User: The target is a hemerythrin-like domain-containing protein from Rhodospirillales.

Target sequence: MIGSEDDMLKLTQDMMVGHPIIDADHKKLISIINQFLVTAKTCKTLEGEVDGQNEAAMHVTLKQLITYTHEHFEREEKIQRECMYPYFDMHAKEHRVLKAQLEEMASSYFITKSRKVNRQSLNEMSEFLRMWLFNHIMKFDMNYRDWVCPKGD

Starting binder: NDNDFFVVELRIGNRELAVIMSDRRVTLVIFDEDTGEMATFIFPKDEDEPSQILAANGEVSDDMFSFALRRHSLVRDFTEEELRALKEFLDQ

A model of the two together, with the target as the first chain:
């Protein structure tokens, strides 16, 4: 088994908002997502089935992602309000959508189990999580940079 | 049902831990809320299966509190009392 740093997310320069609290939060979210990705990639499927402990570890990791995402979005929204970002309402609405997506993933795969955890769905969850944060940063977070980033002191 | 494991969540300092235990292995998921570092440690009870760290560091020996675990950045600054408490909890 080859470890796969090639599949791991990194916070690249073009993803940096430029606010120290926000960029630190994004690094932490990436770390949690990467833990899910490495677990999903390395967990062994036997006849297409993932054992229950690996499922539980991925569920724990996804719960941590949900918790930290909520905390990050609250910090981000507080910063936006303090800076009078005019598109705050639209951004907060996007945050609710993003949280709901993670909660639906956790519910359907790990709580109700209406969707099975197998190699195919692990790949689907992994692809979703890879793009989940990147798309939010690039489509929404970059829009508020001019409002929240100090112009040097 | 196929669930022969249980999960216990606890906190040691600034780290949140989830311990997933079965008669086949112990899986330890640790998250440092200050740094954001996270790793999963897998300790099979079958001595023929290697331990694993799912993050960066490769395999850990057959002892849950082996040298490699104690060196890992997520656990190396646990006090001896914290390590002993975790070990005692895991052994029940």

Reply: All structures and binding changes here are computed predictions, unconfirmed by measurement.

User: What happens with binder substitutions F5L, I20W, M21S and T35E?

Reply: F5 rests against target G52, Q53 and A56, and I20 against Q53, A56 and A57; binder M21 and T35 make little contact. The calculation strongly disfavors this variant and finds no reliable pose. Tryptophan may be too bulky, though its effect isn't isolated.

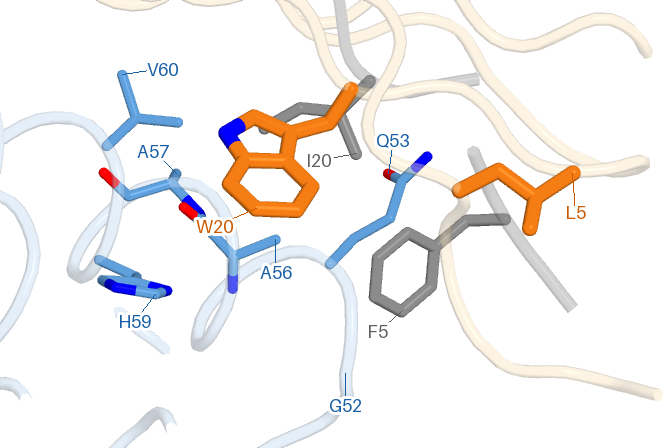
I20W and F5L overlaid on the starting pose near target Q53 and A56, with old side chains gray, new ones orange and target residues blue. In every panel, a dashed line is a polar contact in that particular model; the text goes by what most predictions agree on, which may be fewer bonds.

User: And F5P with M38A?

Reply: Besides F5, this replaces M38, which lies against target I32, Q35 and T61. The modelled interface improves greatly, making this the template for subsequent variants. P5 keeps target G52 and Q53, and A38 only Q35. Smaller side chains may let the binder settle closer.

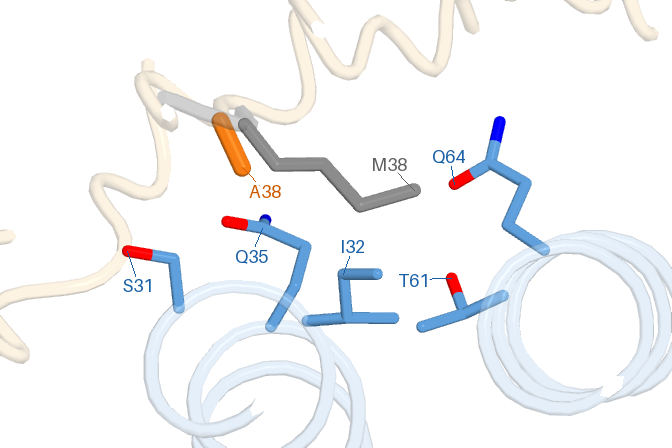
M38A beside target I32, Q35 and T61.

User: What about E16M and E33R?

Reply: E16 touches target Q64, while E33 bonds through its backbone to target K28 and sits near negatively charged E71. Predicted binding is improved, and both substitutions stay. M16 spans target Q64, T67 and Y68; R33 touches Y68 and pairs with E71, probably turning repulsion into attraction.

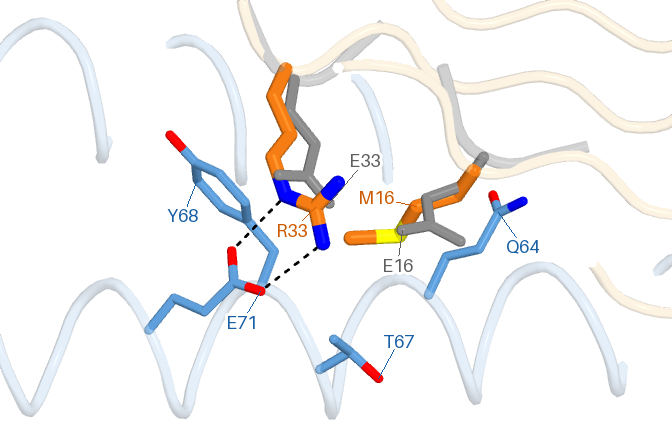
E33R and E16M facing target Q64, T67, Y68 and E71.

User: M16E and R33I, at those same contacts?

Reply: The modelled interaction gets weaker, so the template stands. E16 only grazes target Q64, and I33 keeps just the backbone bond to K28. Lost packing and charge pairing are the likely causes.

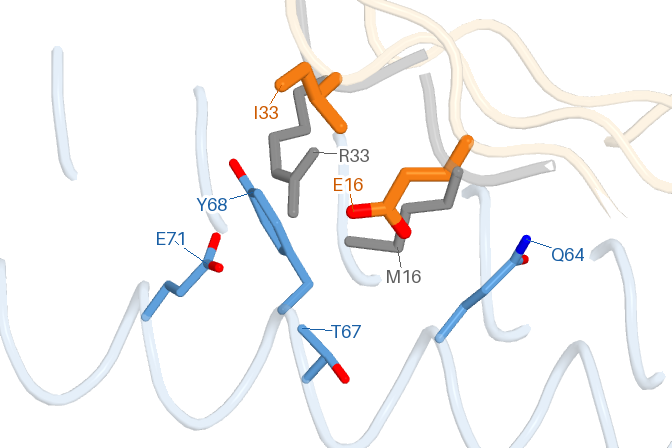
M16E and R33I near target Q64, Y68 and E71.

User: How do E9A and R11A fare?

Reply: E9 forms a salt bridge with target K63, and R11 a hydrogen bond with T67. Predicted binding is sharply reduced. Neither alanine holds a contact, suggesting that at least one of these long, charged side chains matters.

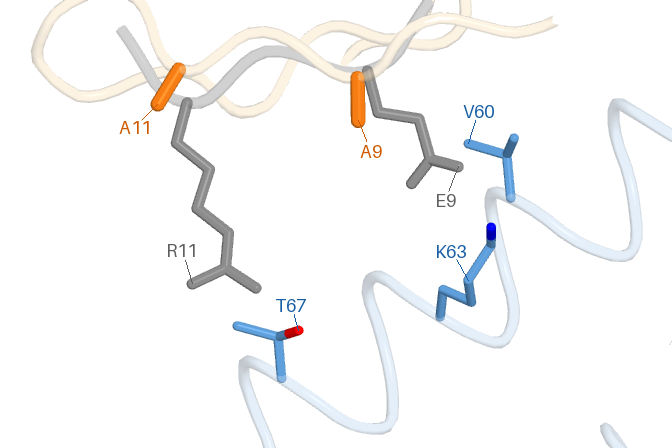
E9A and R11A opposite target K63 and T67.

User: What about R11K, M16L, I20V and E59D?

Reply: R11 and M16 engage the target around T67, I20 covers target Q53, A56 and A57, and binder E59 has no stable partner. The modelled interface deteriorates markedly. K11 loses target T67, L16 retains only Q64, and V20 only Q53. Even conservative replacements may lack the necessary reach.

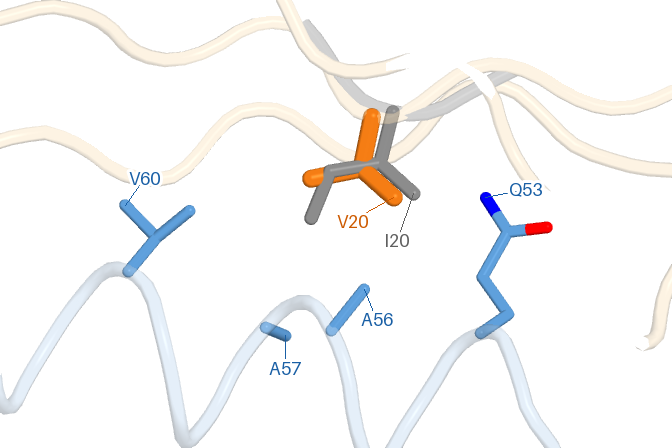
I20V beside target Q53, A56 and A57.

User: R11P with A38E?

Reply: R11 bonds to target T67, and A38 touches Q35. This pair is heavily disfavored by the calculation, which cannot place the binder confidently. Proline may disrupt the first strand, and glutamate may crowd position 38.

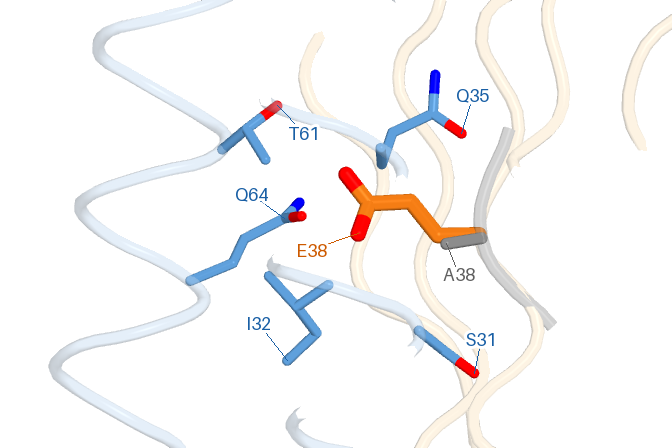
A38E overlaid on the template's pose near target I32 and Q35.

User: What do E9S, M16L, T40Y and A56F do?

Reply: Binder E9 pairs with target K63, M16 covers Q64, T67 and Y68, T40 bonds to Q35, and binder A56 touches target N34. Predicted binding is greatly reduced. No dependable pose emerges, so a lost salt bridge and aromatic crowding are only possibilities.

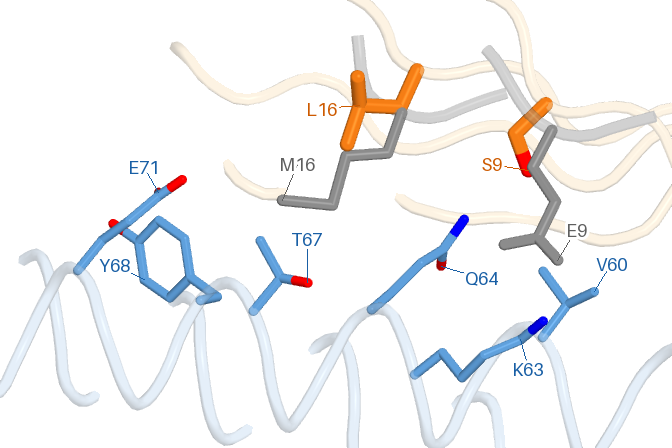
M16L and E9S overlaid on the template's pose near target K63, Q64 and Y68.

User: And V29F, I30E and A39S?

Reply: V29 sits against target A57 and V60, while binder I30 and A39 only skim the surface. The modelled interaction gets much weaker, leaving the placement uncertain. Phenylalanine may not fit, or glutamate may destabilize the binder's sheet.

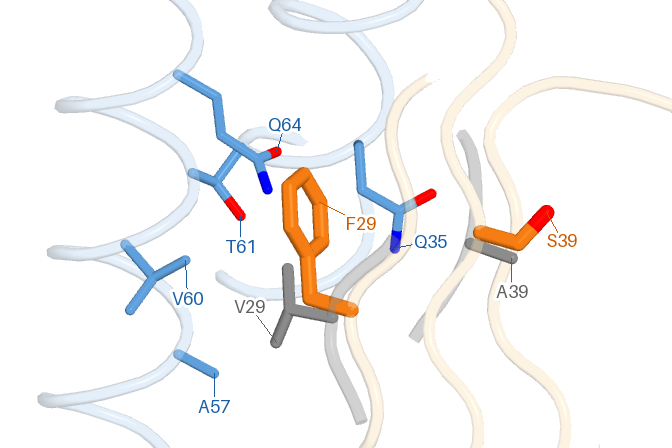
V29F and A39S overlaid on the template's pose near target Q35, A57 and V60.

User: How about S22N and T40S?

Reply: S22 and T40 hydrogen-bond to target Q53 and Q35, respectively. The calculation disfavors the variant. Both bonds survive, and although binder M16 loses target Y68, the local contacts offer no clear explanation.

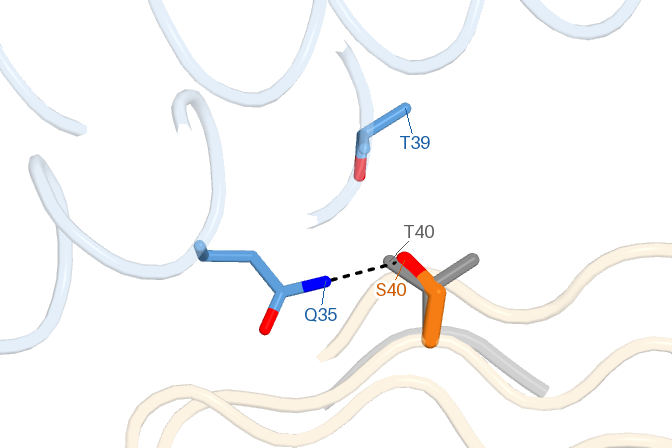
T40S beside target Q35 and T39.

User: P5N and R25Q?

Reply: P5 touches target G52, while R25 pairs with target D51 and bonds to Q53. The modelled interface deteriorates. N5 gains hydrogen bonds to target G52 and Q53, but neutral Q25 loses the salt bridge and binder I20 loses Q53, which may outweigh those gains.

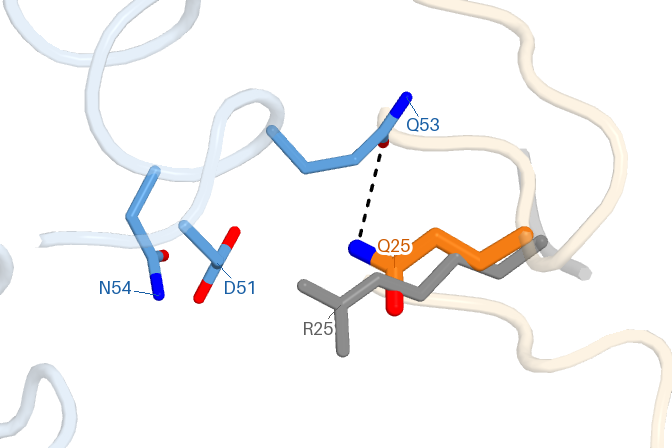
R25Q near target D51, Q53 and N54.

User: What follows from D2F, E9R and A38Q?

Reply: Binder D2 has no lasting contact, E9 pairs with target K63, and A38 meets Q35. Predicted binding is much reduced, with no trustworthy pose. Arginine could repel target K63, and glutamine restores possibly unwelcome bulk at binder position 38.

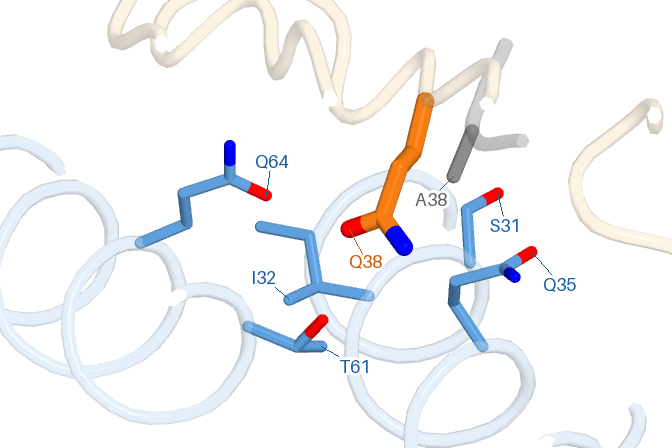
A38Q overlaid on the template's pose near target I32, Q35 and T61.

User: What about M16S, I20L and V26Q?

Reply: M16 and I20 cover the patches around target T67 and A56, while binder V26 hardly reaches Q53. The calculation strongly disfavors this combination and leaves its pose unresolved. Poorer packing at both patches is plausible.

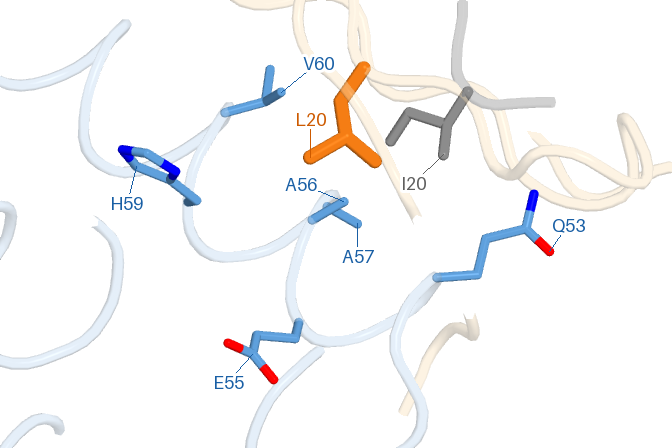
I20L overlaid on the template's pose near target Q53, A56 and V60.

User: And L17V, I42T, A55T and H72F?

Reply: L17 grazes target Q64 and A55 grazes Q35; binder I42 and H72 have no persistent contacts. The modelled interaction gets stronger, and all four enter the template. The new residues make little or no contact, but V29 gains a backbone bond to target Q64 and L54 meets target V38 and T39, while R11 and R25 lose hydrogen bonds. The benefit seems indirect, and no single substitution can be credited.

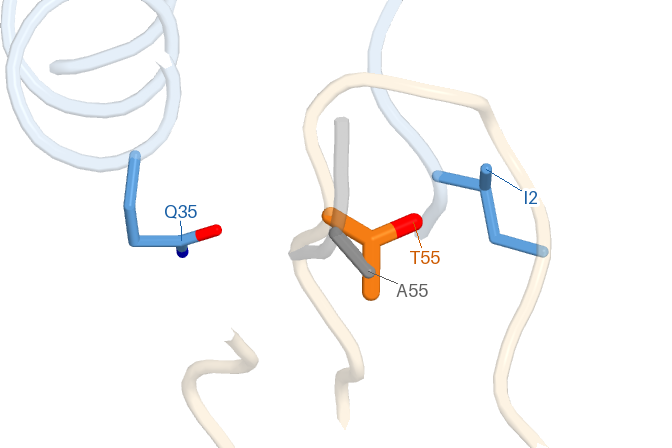
A55T near target I2 and Q35.

User: How do A18G, P44A and F78M fare?

Reply: Only A18 has a steady partner, target V60. The modelled interface improves, so these are carried forward too. G18 barely reaches V60, which binder I20 now contacts. Removing a methyl group may make room, though the other substitutions could contribute.

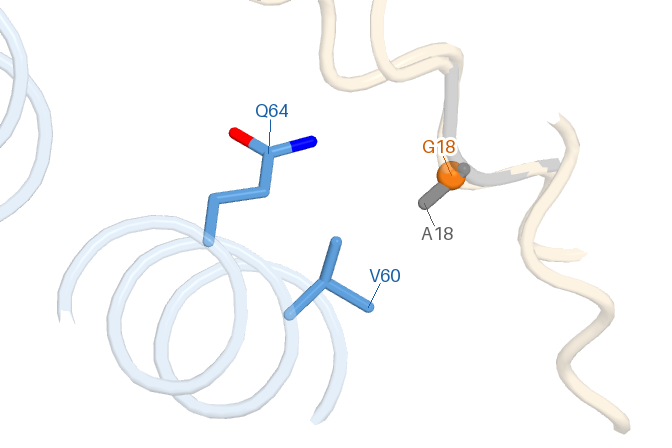
A18G beside target V60 and Q64.

User: D2A with I20L?

Reply: D2 brushes target G52 and Q53, while I20 nestles among Q53, A56, A57 and V60. Predicted binding is reduced. A2 holds no contact, L20 keeps only target A56 and A57, and binder R25 loses its salt bridge. Isoleucine's branching probably fits better.

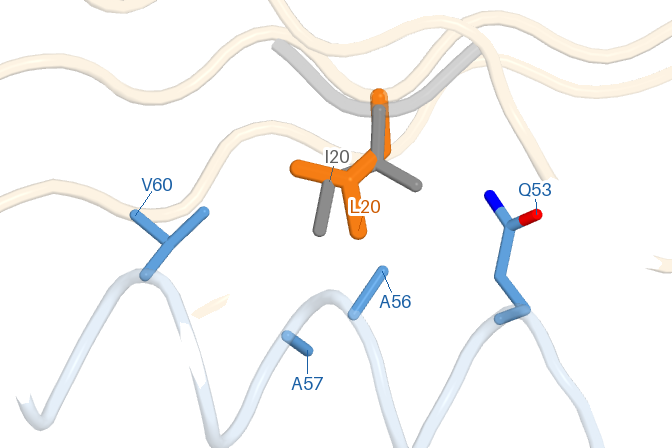
I20L among target Q53, A56, A57 and V60.

User: What about S22G and V29Y?

Reply: S22 bonds to target Q53; V29 touches target A57 and V60, with a backbone bond to Q64. The modelled interaction gets weaker. G22 loses its bond, and Y29 trades target A57 and Q64 for Q35 and T61, perhaps because its ring shifts the sheet.

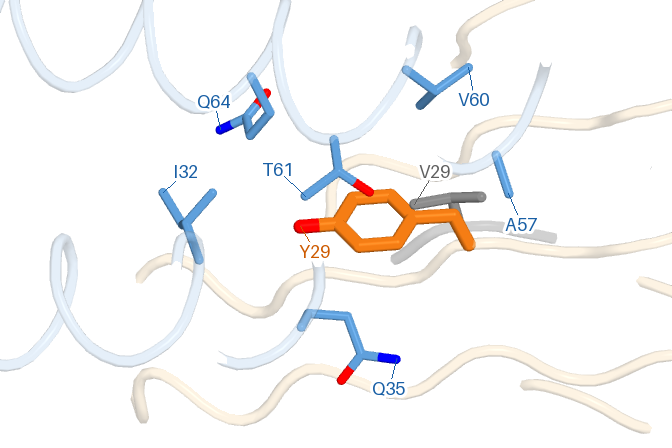
V29Y near target Q35, A57, V60 and T61.

User: And F31Q with D34H?

Reply: F31 lies against target K28, I32 and Y68, and binder D34 grazes K28. The modelled interface deteriorates substantially. Q31 retains only target I32, and binder M16 loses packing too. H34 gains a backbone bond to target K28, apparently too little to replace the aromatic ring.

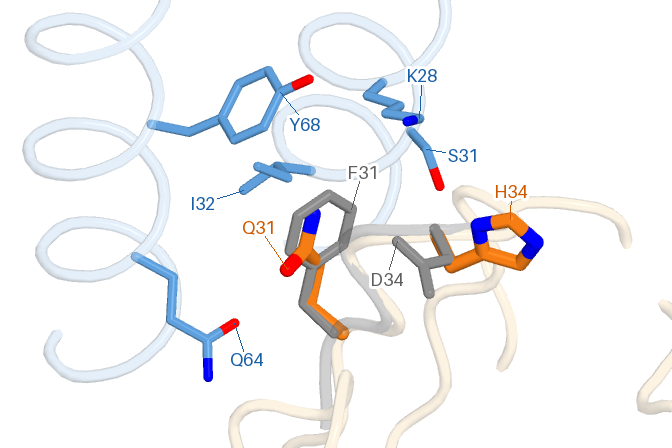
F31Q and D34H near target K28, I32 and Y68.

User: Which design comes out best, and what does this target want?

Reply: The current template is strongly favored over the start by the calculation. It carries F5P, E16M, L17V, A18G, E33R, M38A, I42T, P44A, A55T, H72F and F78M.

Final binder: NDNDPFVVELRIGNRMVGVIMSDRRVTLVIFDRDTGEAATFTFAKDEDEPSQILTANGEVSDDMFSFALRRFSLVRDMTEEELRALKEFLDQ

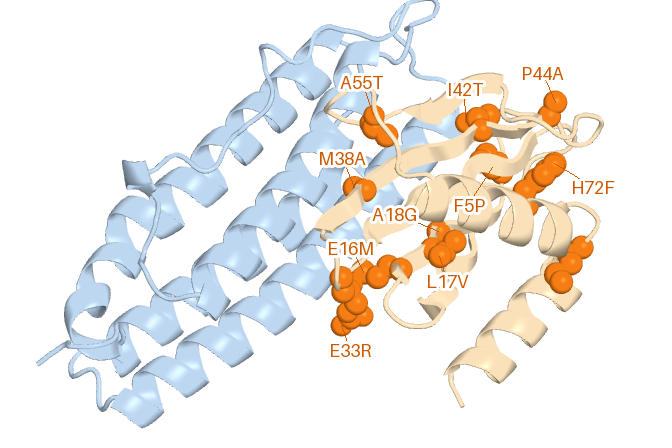
The final complex, with the target pale blue, the binder pale orange and side chains differing from the start as orange spheres.

The predictions favor a closely fitting nonpolar sheet face: binder I20 and V29 against target A57 and V60, aromatic F31 against K28, I32 and Y68, and flexible M16 along Q64, T67 and Y68. Around it, they favor complementary charges, with binder E9, R25 and R33 meeting target K63, D51 and E71, and hydrogen bonds from binder S22 and T27 to target Q53 and from T40 to Q35. Small residues appear to suit binder positions 18 and 38.

They disfavor reshaping I20, large rings at 29, longer side chains at 38, replacing M16 or F31, and breaking the charge pairs. Because every variant combines substitutions, these preferences for individual positions remain inferences.